The binder covers one patch of a target protein from Vibrio, annotated as a conserved protein with a double-stranded beta-helix domain. The patch is built from short stretches of strand and from two loop regions beside them. Everything said here about structure and binding is calculated by computer; none of it has been measured in a laboratory.

Target sequence: MKKMITPCITSLIISSGVYAASSKDLVKSTQSWNGTELPSINLQHPQVTIKEITIAPGERLPVHLHPVINAGILLEGKLRVYSEDRQKVLQLEAGTEHNNLIEMVNQYHYGVNNGSQPAKIVVFYISEKDGTVTKLKH

Starting binder sequence: MTAEEFAKELIGYIEDFKNKKYPSEYKLETLRKLVKTAADNGFAGDEEAAQELLKFFKIGLRKGLADESAEVVENIYKEAGKPEELQKFLDLLI

This is the structural model for those sequences.
Amino acid sequence: MKKMITPCITSLIISSGVYAASSKDLVKSTQSWNGTELPSINLQHPQVTIKEITIAPGERLPVHLHPVINAGILLEGKLRVYSEDRQKVLQLEAGTEHNNLIEMVNQYHYGVNNGSQPAKIVVFYISEKDGTVTKLKH
Amino acid sequence: MTAEEFAKELIGYIEDFKNKKYPSEYKLETLRKLVKTAADNGFAGDEEAAQELLKFFKIGLRKGLADESAEVVENIYKEAGKPEELQKFLDLLI
Repeated sequence: MKKMITPCITSLIISSGVYAASSKDLVKSTQSWNGTELPSINLQHPQVTIKEITIAPGERLPVHLHPVINAGILLEGKLRVYSEDRQKVLQLEAGTEHNNLIEMVNQYHYGVNNGSQPAKIVVFYISEKDGTVTKLKH
Repeated sequence: MTAEEFAKELIGYIEDFKNKKYPSEYKLETLRKLVKTAADNGFAGDEEAAQELLKFFKIGLRKGLADESAEVVENIYKEAGKPEELQKFLDLLI
């Protein structure tokens, strides 16, 4: 004589992970990309500058240094950064994990757009109010 | 003279000296004249003047003369007696 029907409990699993805040460090370091330690900072009147820089295909920037801590994120294109002596090289590529840098401080360097598209980079500088953020080399 | 006319003359000068077409004495005298002309025309001035100078500088960048063009810009501010004002120009670029 017929059948006990076991009720089948269908569990609906609702994943909430898609709706939760999340974060990821793109970079976290006490060093610039070339391995040099970042300097201590002591600012009396701090100023933050966020600069968007666009570099045309094949354009090479002049040799310069920054006397302040600065970091950047490449939004578009490609950008290759060289130490002045060309012994250290960093290739940045937008849309990849290699889209960011903690730039050299007080060390001469230059960038080249080695791509075929405009390179667009956003750079954050932390300085004294009205302080110098870039120095050219002669 | 206009900033564009100055830029054309200065780029030609820089290319000639990079290619070693002139004696060093002529190079120095010509550079001093160009830098003085730029300073006398107010190219080391306010933000509008810095924008005009940036047009020249970008021509130098595209011609592969970035360091040479940067040296000239720096000297223009020095000749004008305004070496501290160079930061206004640099803020437009890097």

On the target, the strands contribute K51, I53, T54 and Y125. One loop region runs from P57 to H64, with H66 just beyond it, and the other includes T132, V133, T134, L136 and H138. The surface is mixed: P62 and L136 are greasy, E59 is acidic, K51 and R60 are basic, and exposed backbone offers hydrogen-bonding groups. The binder is a small protein that meets this patch mainly with helices 3, 4 and 5 and its C-terminal end. In each round, changes are made to the best design so far, and the result is compared with that design.

## Round 1

What happens when E71→D on binder helix 4 is combined with L90→F on helix 5?

Result: The pair is disfavored by the calculation, and the starting design remains the best so far. Before the changes, binder E71 rests against target H138 and binder L90 against target L136. Afterwards, neither new side chain is placed reliably. Phenylalanine is bulkier than leucine and may fit less well beside L136, but the two changes are not separated.

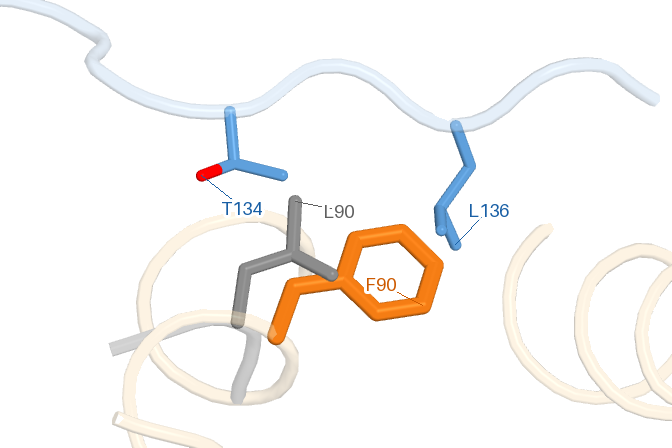
Binder change L90→F near target T134 and L136, laid onto the earlier design's pose, with the old side chain gray, the new one orange and the target blue. Only one of the repeated predictions is pictured each time, with dashes for its possible hydrogen bonds; the description keeps to bonds found in a majority of the models.

## Round 2

How does the design respond to L90→Y on helix 5 plus I94→L at the C-terminal end?

Result: Predicted binding is much weaker, so neither change is kept. Binder L90 touches target L136, while binder I94 nestles among target L61, H64 and T134 and its backbone hydrogen-bonds to T134. The model gives no dependable position for either replacement. Tyrosine is larger and more polar than leucine, which may suit L136 poorly; the share due to I94→L is unknown.

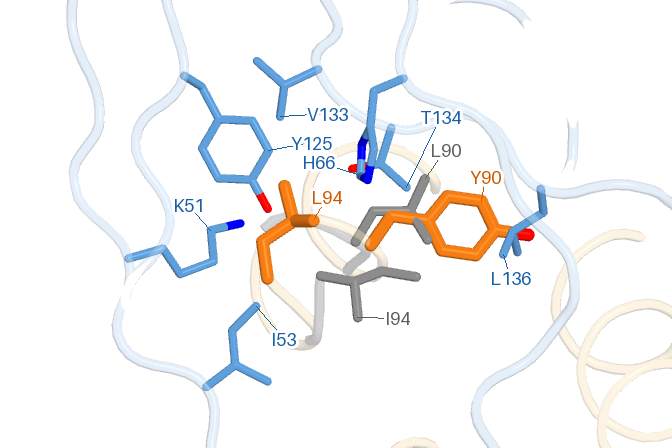
Binder changes L90→Y and I94→L, laid onto the earlier design's pose, with target K51, I53, H66, Y125, V133, T134 and L136.

## Round 3

What does a single change on helix 4, A70→E, do?

Result: It is predicted to be strongly deleterious, and A70 stays. This alanine sits against target P62 and L136. Glutamate is both larger and charged, a likely poor match for two greasy neighbors, and its contacts cannot be read with confidence. Because the change is made alone, the loss belongs to it.

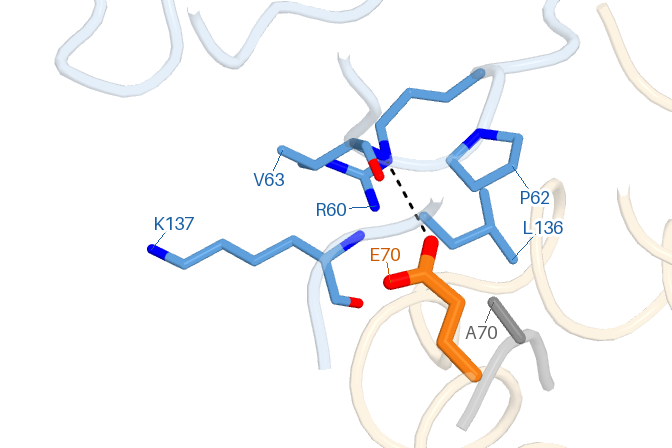
Binder change A70→E, with target R60, P62, V63, L136 and K137.

## Round 4

What follows from D67→Q on helix 4 together with D91→I on helix 5?

Result: The combination is expected to reduce affinity greatly, and the best design so far is unchanged. Binder D67 forms a salt bridge with target R60, and its side chain hydrogen-bonds to the backbone of V63. Binder D91 uses its own backbone to hydrogen-bond with target K51. Glutamine carries no charge to pair with R60, a probable part of the loss, though D91→I may contribute too.

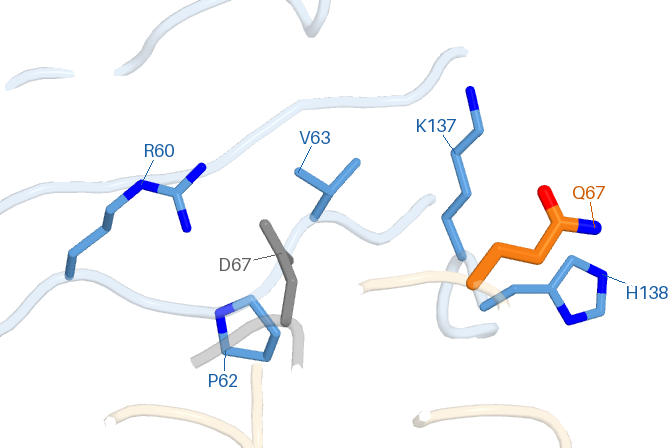
Binder change D67→Q, laid onto the earlier design's pose, with target R60, P62, V63, K137 and H138.

## Round 5

Does reversing a charge on helix 4, K78→E, alter the outcome?

Result: It is predicted to be about neutral, and the change is not carried forward. Neither the lysine nor the glutamate makes a lasting contact with the target. That distance probably explains why even a full charge reversal matters so little here.

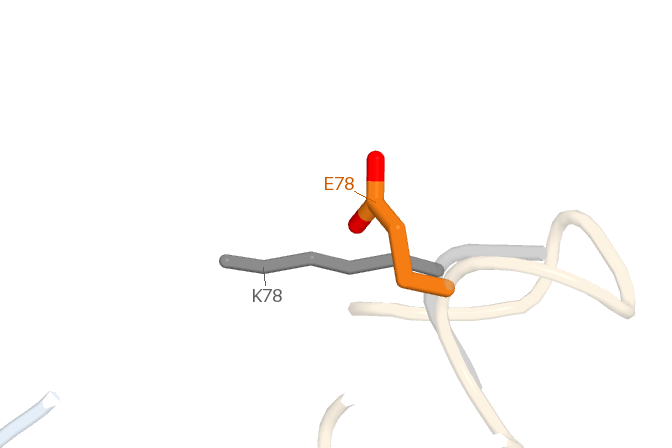
Binder change K78→E, with no target residue close enough to be drawn.

## Round 6

What is the effect of L61→F on helix 3 and A66→V on helix 4?

Result: Together they are expected to hurt, and both original residues remain. Binder L61 lies against target E59, and binder A66 against target P62. Both replacements are larger, so crowding is a possible cause. The new arrangement is too uncertain to confirm that, or to divide the loss between them.

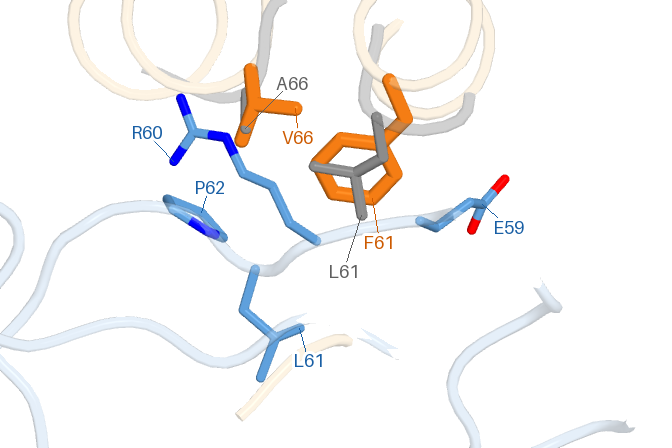
Binder changes L61→F and A66→V, with target E59, R60, L61 and P62.

## Round 7

What if R62→I on helix 3 is paired with N75→D on helix 4?

Result: The pair is favored by the calculation, and both changes are carried forward. Binder R62 only grazes target E59, whereas I62 settles against it. Position 75 has no lasting target contact before or after. Nearby, binder K58 gains a side-chain hydrogen bond to the backbone of target T54 and a contact with E59, while binder F57 and A66 lose their contacts with P62. The closer fit of I62 may help, but N75→D is not ruled out as a contributor.

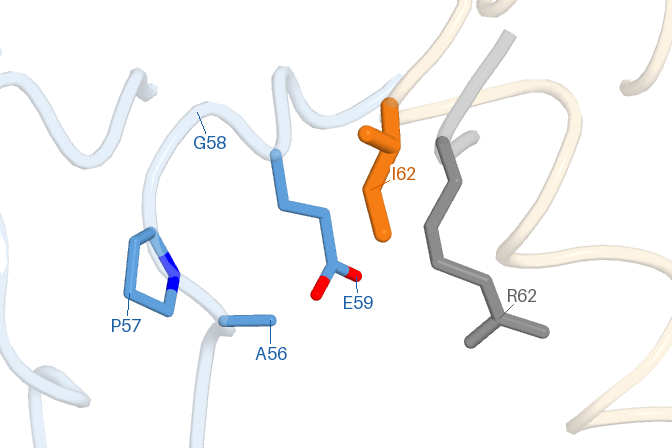
Binder change R62→I, with target A56, P57, G58 and E59.

## Round 8

How do four changes fare together: K58→R on helix 3, D67→F and A70→N on helix 4, and L90→F on helix 5?

Result: Predicted binding is far weaker, and none of the four is adopted. They replace a lysine that pairs with target E59, an aspartate that pairs with R60, an alanine beside P62 and L136, and a leucine beside L136. No replacement has a trustworthy position. Phenylalanine cannot pair its charge with R60, because it has none; this is one plausible cause among four.

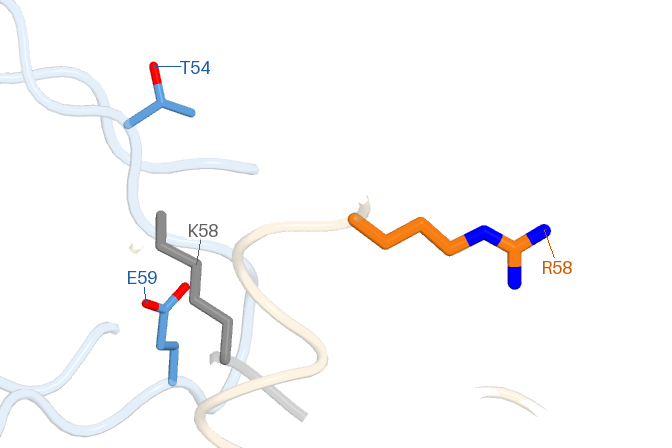
Binder change K58→R, laid onto the earlier design's pose, with target T54 and E59.

## Round 9

What do two acidic replacements do: I62→E on helix 3 and A66→D on helix 4?

Result: They are strongly disfavored by the calculation, so I62 and A66 stay. In the best design so far, binder I62 lies against target E59 and binder A66 against R60. A glutamate at 62 would bring negative charge toward the negative E59, a likely source of repulsion. The effect of A66→D cannot be singled out.

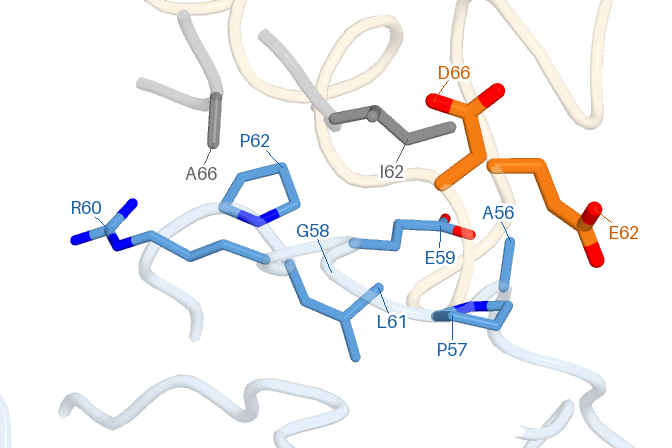
Binder changes I62→E and A66→D, laid onto the earlier design's pose, with target A56, P57, G58, E59, R60, L61 and P62.

## Round 10

On helix 4, what comes of E74→V with K78→E?

Result: The pair is expected to reduce affinity sharply, and the best design so far stands. Binder E74 touches target L136 and H138; K78 touches nothing steadily. Since K78→E is about neutral alone in round 5, suspicion falls on E74→V or on the combination. The contacts do not settle which, as the new pose is unclear.

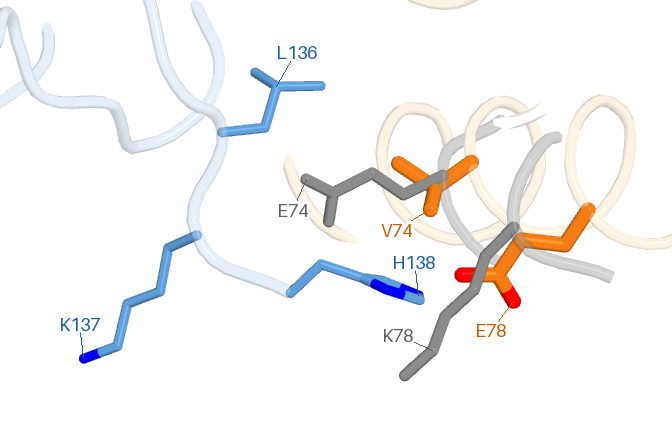
Binder changes E74→V and K78→E, with target L136, K137 and H138.

## Round 11

How does E74→D on helix 4 behave alongside Q87→M on helix 5?

Result: This is predicted to be highly deleterious, and neither change is retained. Binder E74 again starts against target L136 and H138, while Q87 just brushes T132, V133 and T134. Aspartate is shorter than glutamate and may reach its neighbors less well. The modelled variant is too uncertain to test this, and Q87→M may matter as well.

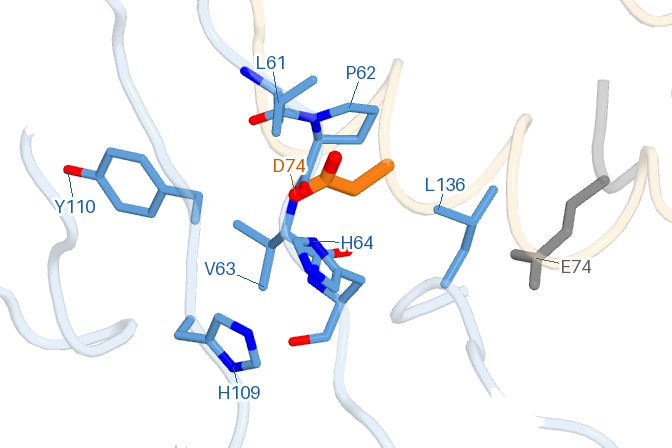
Binder change E74→D, laid onto the earlier design's pose, with target L61, P62, V63, H64, H109, Y110 and L136.

## Round 12

What does L90→I on helix 5 do by itself?

Result: It is expected to enhance affinity greatly, and I90 joins the best design so far. Leucine at this position touches target L136; isoleucine touches both L136 and T134. Binder Q87 also gains a side-chain hydrogen bond to the backbone of T134. The different branching of isoleucine probably suits this spot, without the bulk of an aromatic ring.

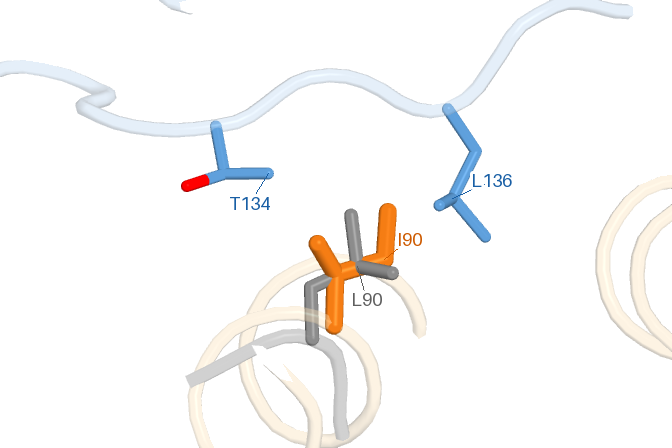
Binder change L90→I, with target T134 and L136.

## Round 13

What is the consequence of D67→S, made alone on helix 4?

Result: Predicted binding is much weaker, and D67 is kept. The aspartate holds a salt bridge with target R60 and a side-chain hydrogen bond to the backbone of V63. Serine is polar but uncharged, so it cannot replace the salt bridge, which likely accounts for at least part of the loss. Here no second change clouds the comparison.

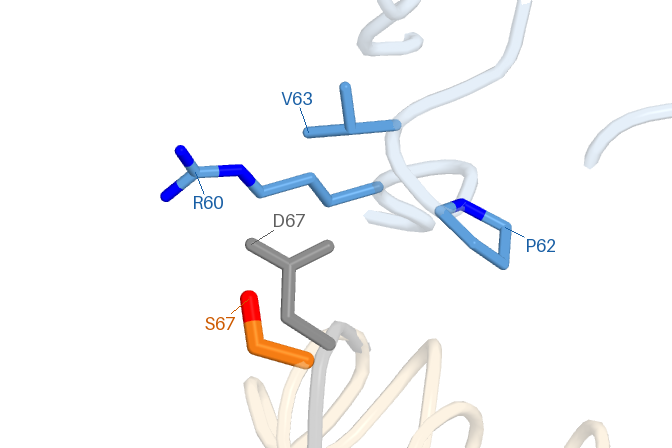
Binder change D67→S, with target R60, P62 and V63.

## Round 14

The pair from round 9, I62→E plus A66→D, is now tried with I90 present. How does it do?

Result: It is again predicted to be strongly deleterious, and the best design so far does not change. Binder I62 still lies against target E59, and A66 against R60. The same inference applies: glutamate near E59 places like charges together. The improved helix 5 does not rescue the pair, and the two changes remain unseparated.

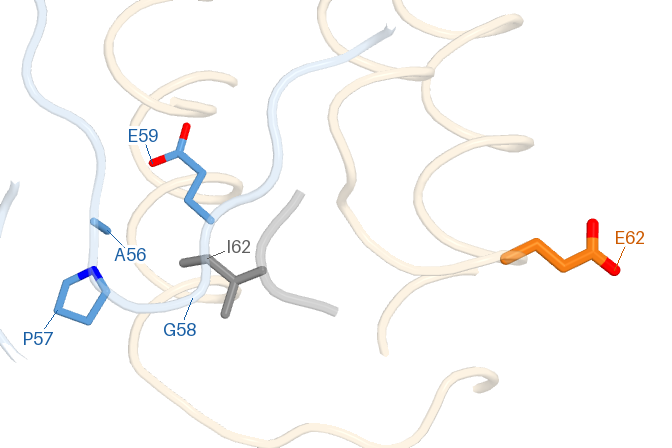
Binder change I62→E, laid onto the earlier design's pose, with target A56, P57, G58 and E59.

## Round 15

What do four changes do together: L61→M on helix 3, with E74→V, Y77→F and K78→E on helix 4?

Result: The set is predicted to be beneficial, and all four are carried forward. Binder M61 touches target E59, R60 and L61 and keeps its backbone-to-backbone hydrogen bond with R60. V74 still meets L136 and H138, though the side-chain hydrogen bond to the backbone of H138 is gone. F77, like Y77, lacks a steady contact, and E78 only skims H138. Binder K58 loses its contacts with T54 and E59, while A66 regains P62 and D67 regains V63. Valine's greasy side chain may suit L136, but round 10 shows that its benefit depends on context, and no single change earns the credit.

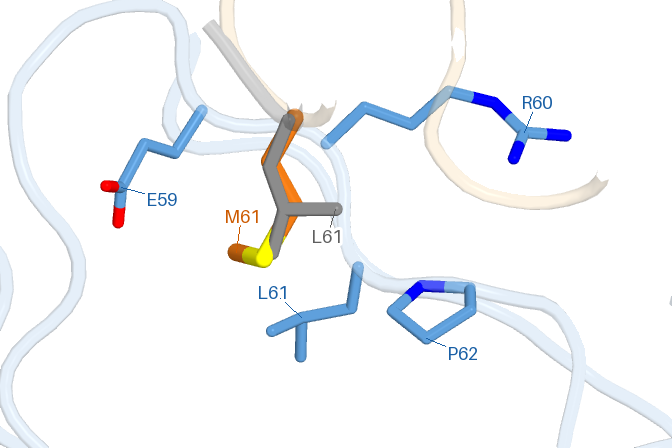
Binder change L61→M, with target E59, R60, L61 and P62.

## Round 16

What happens with I62→E on helix 3 and L93→W on helix 5?

Result: The calculation disfavors the pair by a wide margin, and both original residues stay. Binder I62 now contacts target G58 and E59, and L93 contacts P62. Glutamate again risks repulsion from E59, and tryptophan is much larger than leucine. Neither is positioned confidently, so their shares are unknown.

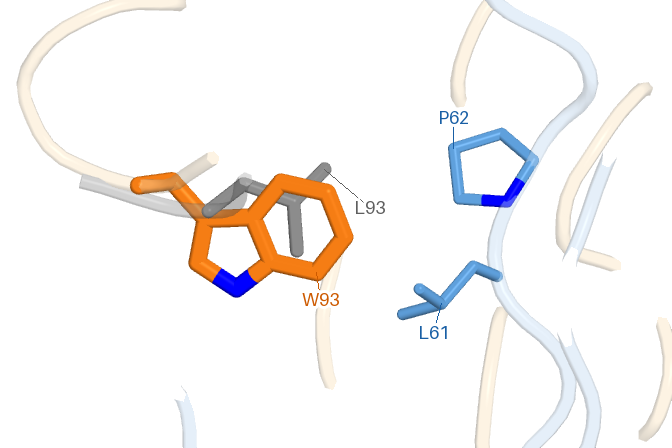
Binder change L93→W, with target L61 and P62.

## Round 17

How does helix 4 tolerate A70→Q with E78→I?

Result: The pair is expected to hurt badly, and neither change is accepted. Binder A70 sits against target P62, while E78 only skims H138. Glutamine is larger and more polar than alanine, a plausible problem beside P62 and in keeping with A70→E in round 3. A contribution from E78→I cannot be excluded.

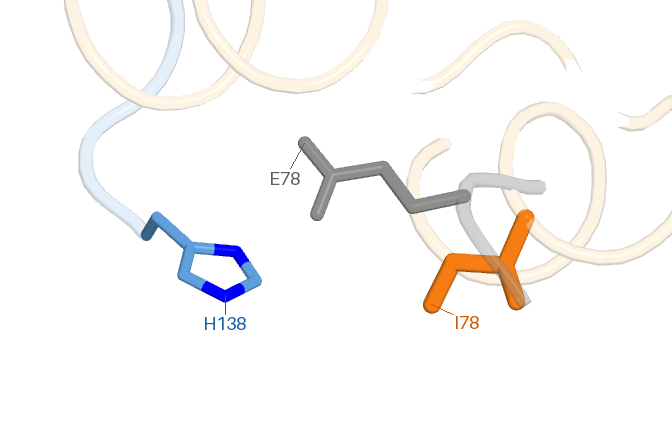
Binder change E78→I, laid onto the earlier design's pose, with target H138.

## Round 18

What results from D75→I on helix 4 plus L93→F on helix 5?

Result: Predicted binding drops steeply, and the best design so far remains in place. Phenylalanine at 93 still contacts target P62, so that contact alone does not explain the drop. I75 loses a slight touch on H138, and the backbone hydrogen bond from binder D91 to target K51 disappears. That lost bond may contribute, but the contacts leave the cause open.

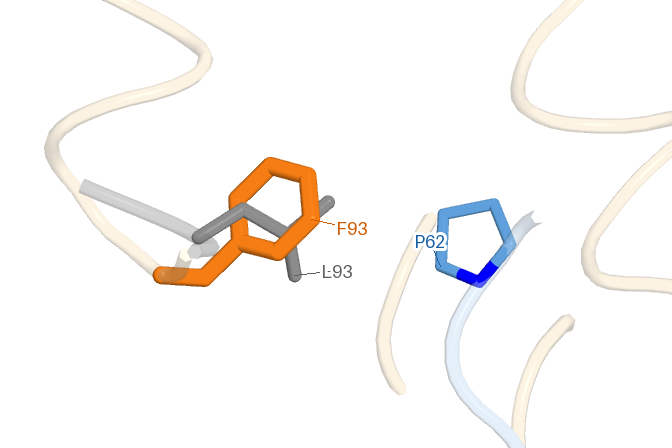
Binder change L93→F, with target P62.

## The best design overall

The best design is the one reached in round 15. It differs from the start by L61→M, R62→I, E74→V, N75→D, Y77→F, K78→E and L90→I, and its predicted binding is far stronger than that of the starting design.

Final binder sequence: MTAEEFAKELIGYIEDFKNKKYPSEYKLETLRKLVKTAADNGFAGDEEAAQELLKFFKIGMIKGLADESAEVVVDIFEEAGKPEELQKFIDLLI

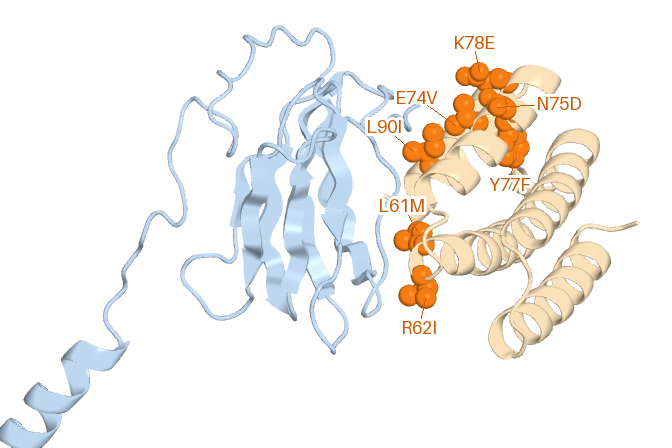
The whole final complex, with the target pale blue, the binder pale orange and the side chains that differ from the start shown as orange spheres.

## What this target wants from a binder

The predictions favor an acid at binder position 67, where aspartate pairs with target R60 and reaches the backbone of V63. Serine alone is strongly disfavored there, and glutamine and phenylalanine fare badly in combinations. They also favor a small residue at 70, beside P62: glutamate alone is costly, and the sets containing asparagine or glutamine agree.

At 90, near T134 and L136, isoleucine is clearly preferred to leucine, while sets with phenylalanine or tyrosine do poorly. At 62, a greasy isoleucine suits the surface around G58 and E59, and every set that puts glutamate there is strongly disfavored. Its advantage over arginine is less certain, because N75→D arrives with it.

Other lessons are more tentative. Alanine at 66 and leucine at 93, both near P62, survive every round, but their replacements are tested only in company. The same holds for I94, in its pocket of L61, H64 and T134, and for D91, whose backbone bonds to K51. Methionine at 61 and valine at 74 belong to a successful group, yet valine also appears in a failed pair. Position 78 tolerates a charge reversal on its own, so it offers little leverage.

Overall, the predictions favor keeping the R60 salt bridge, fitting compact greasy side chains against P62 and L136, and avoiding extra negative charge near E59 or added bulk where the fit is already close.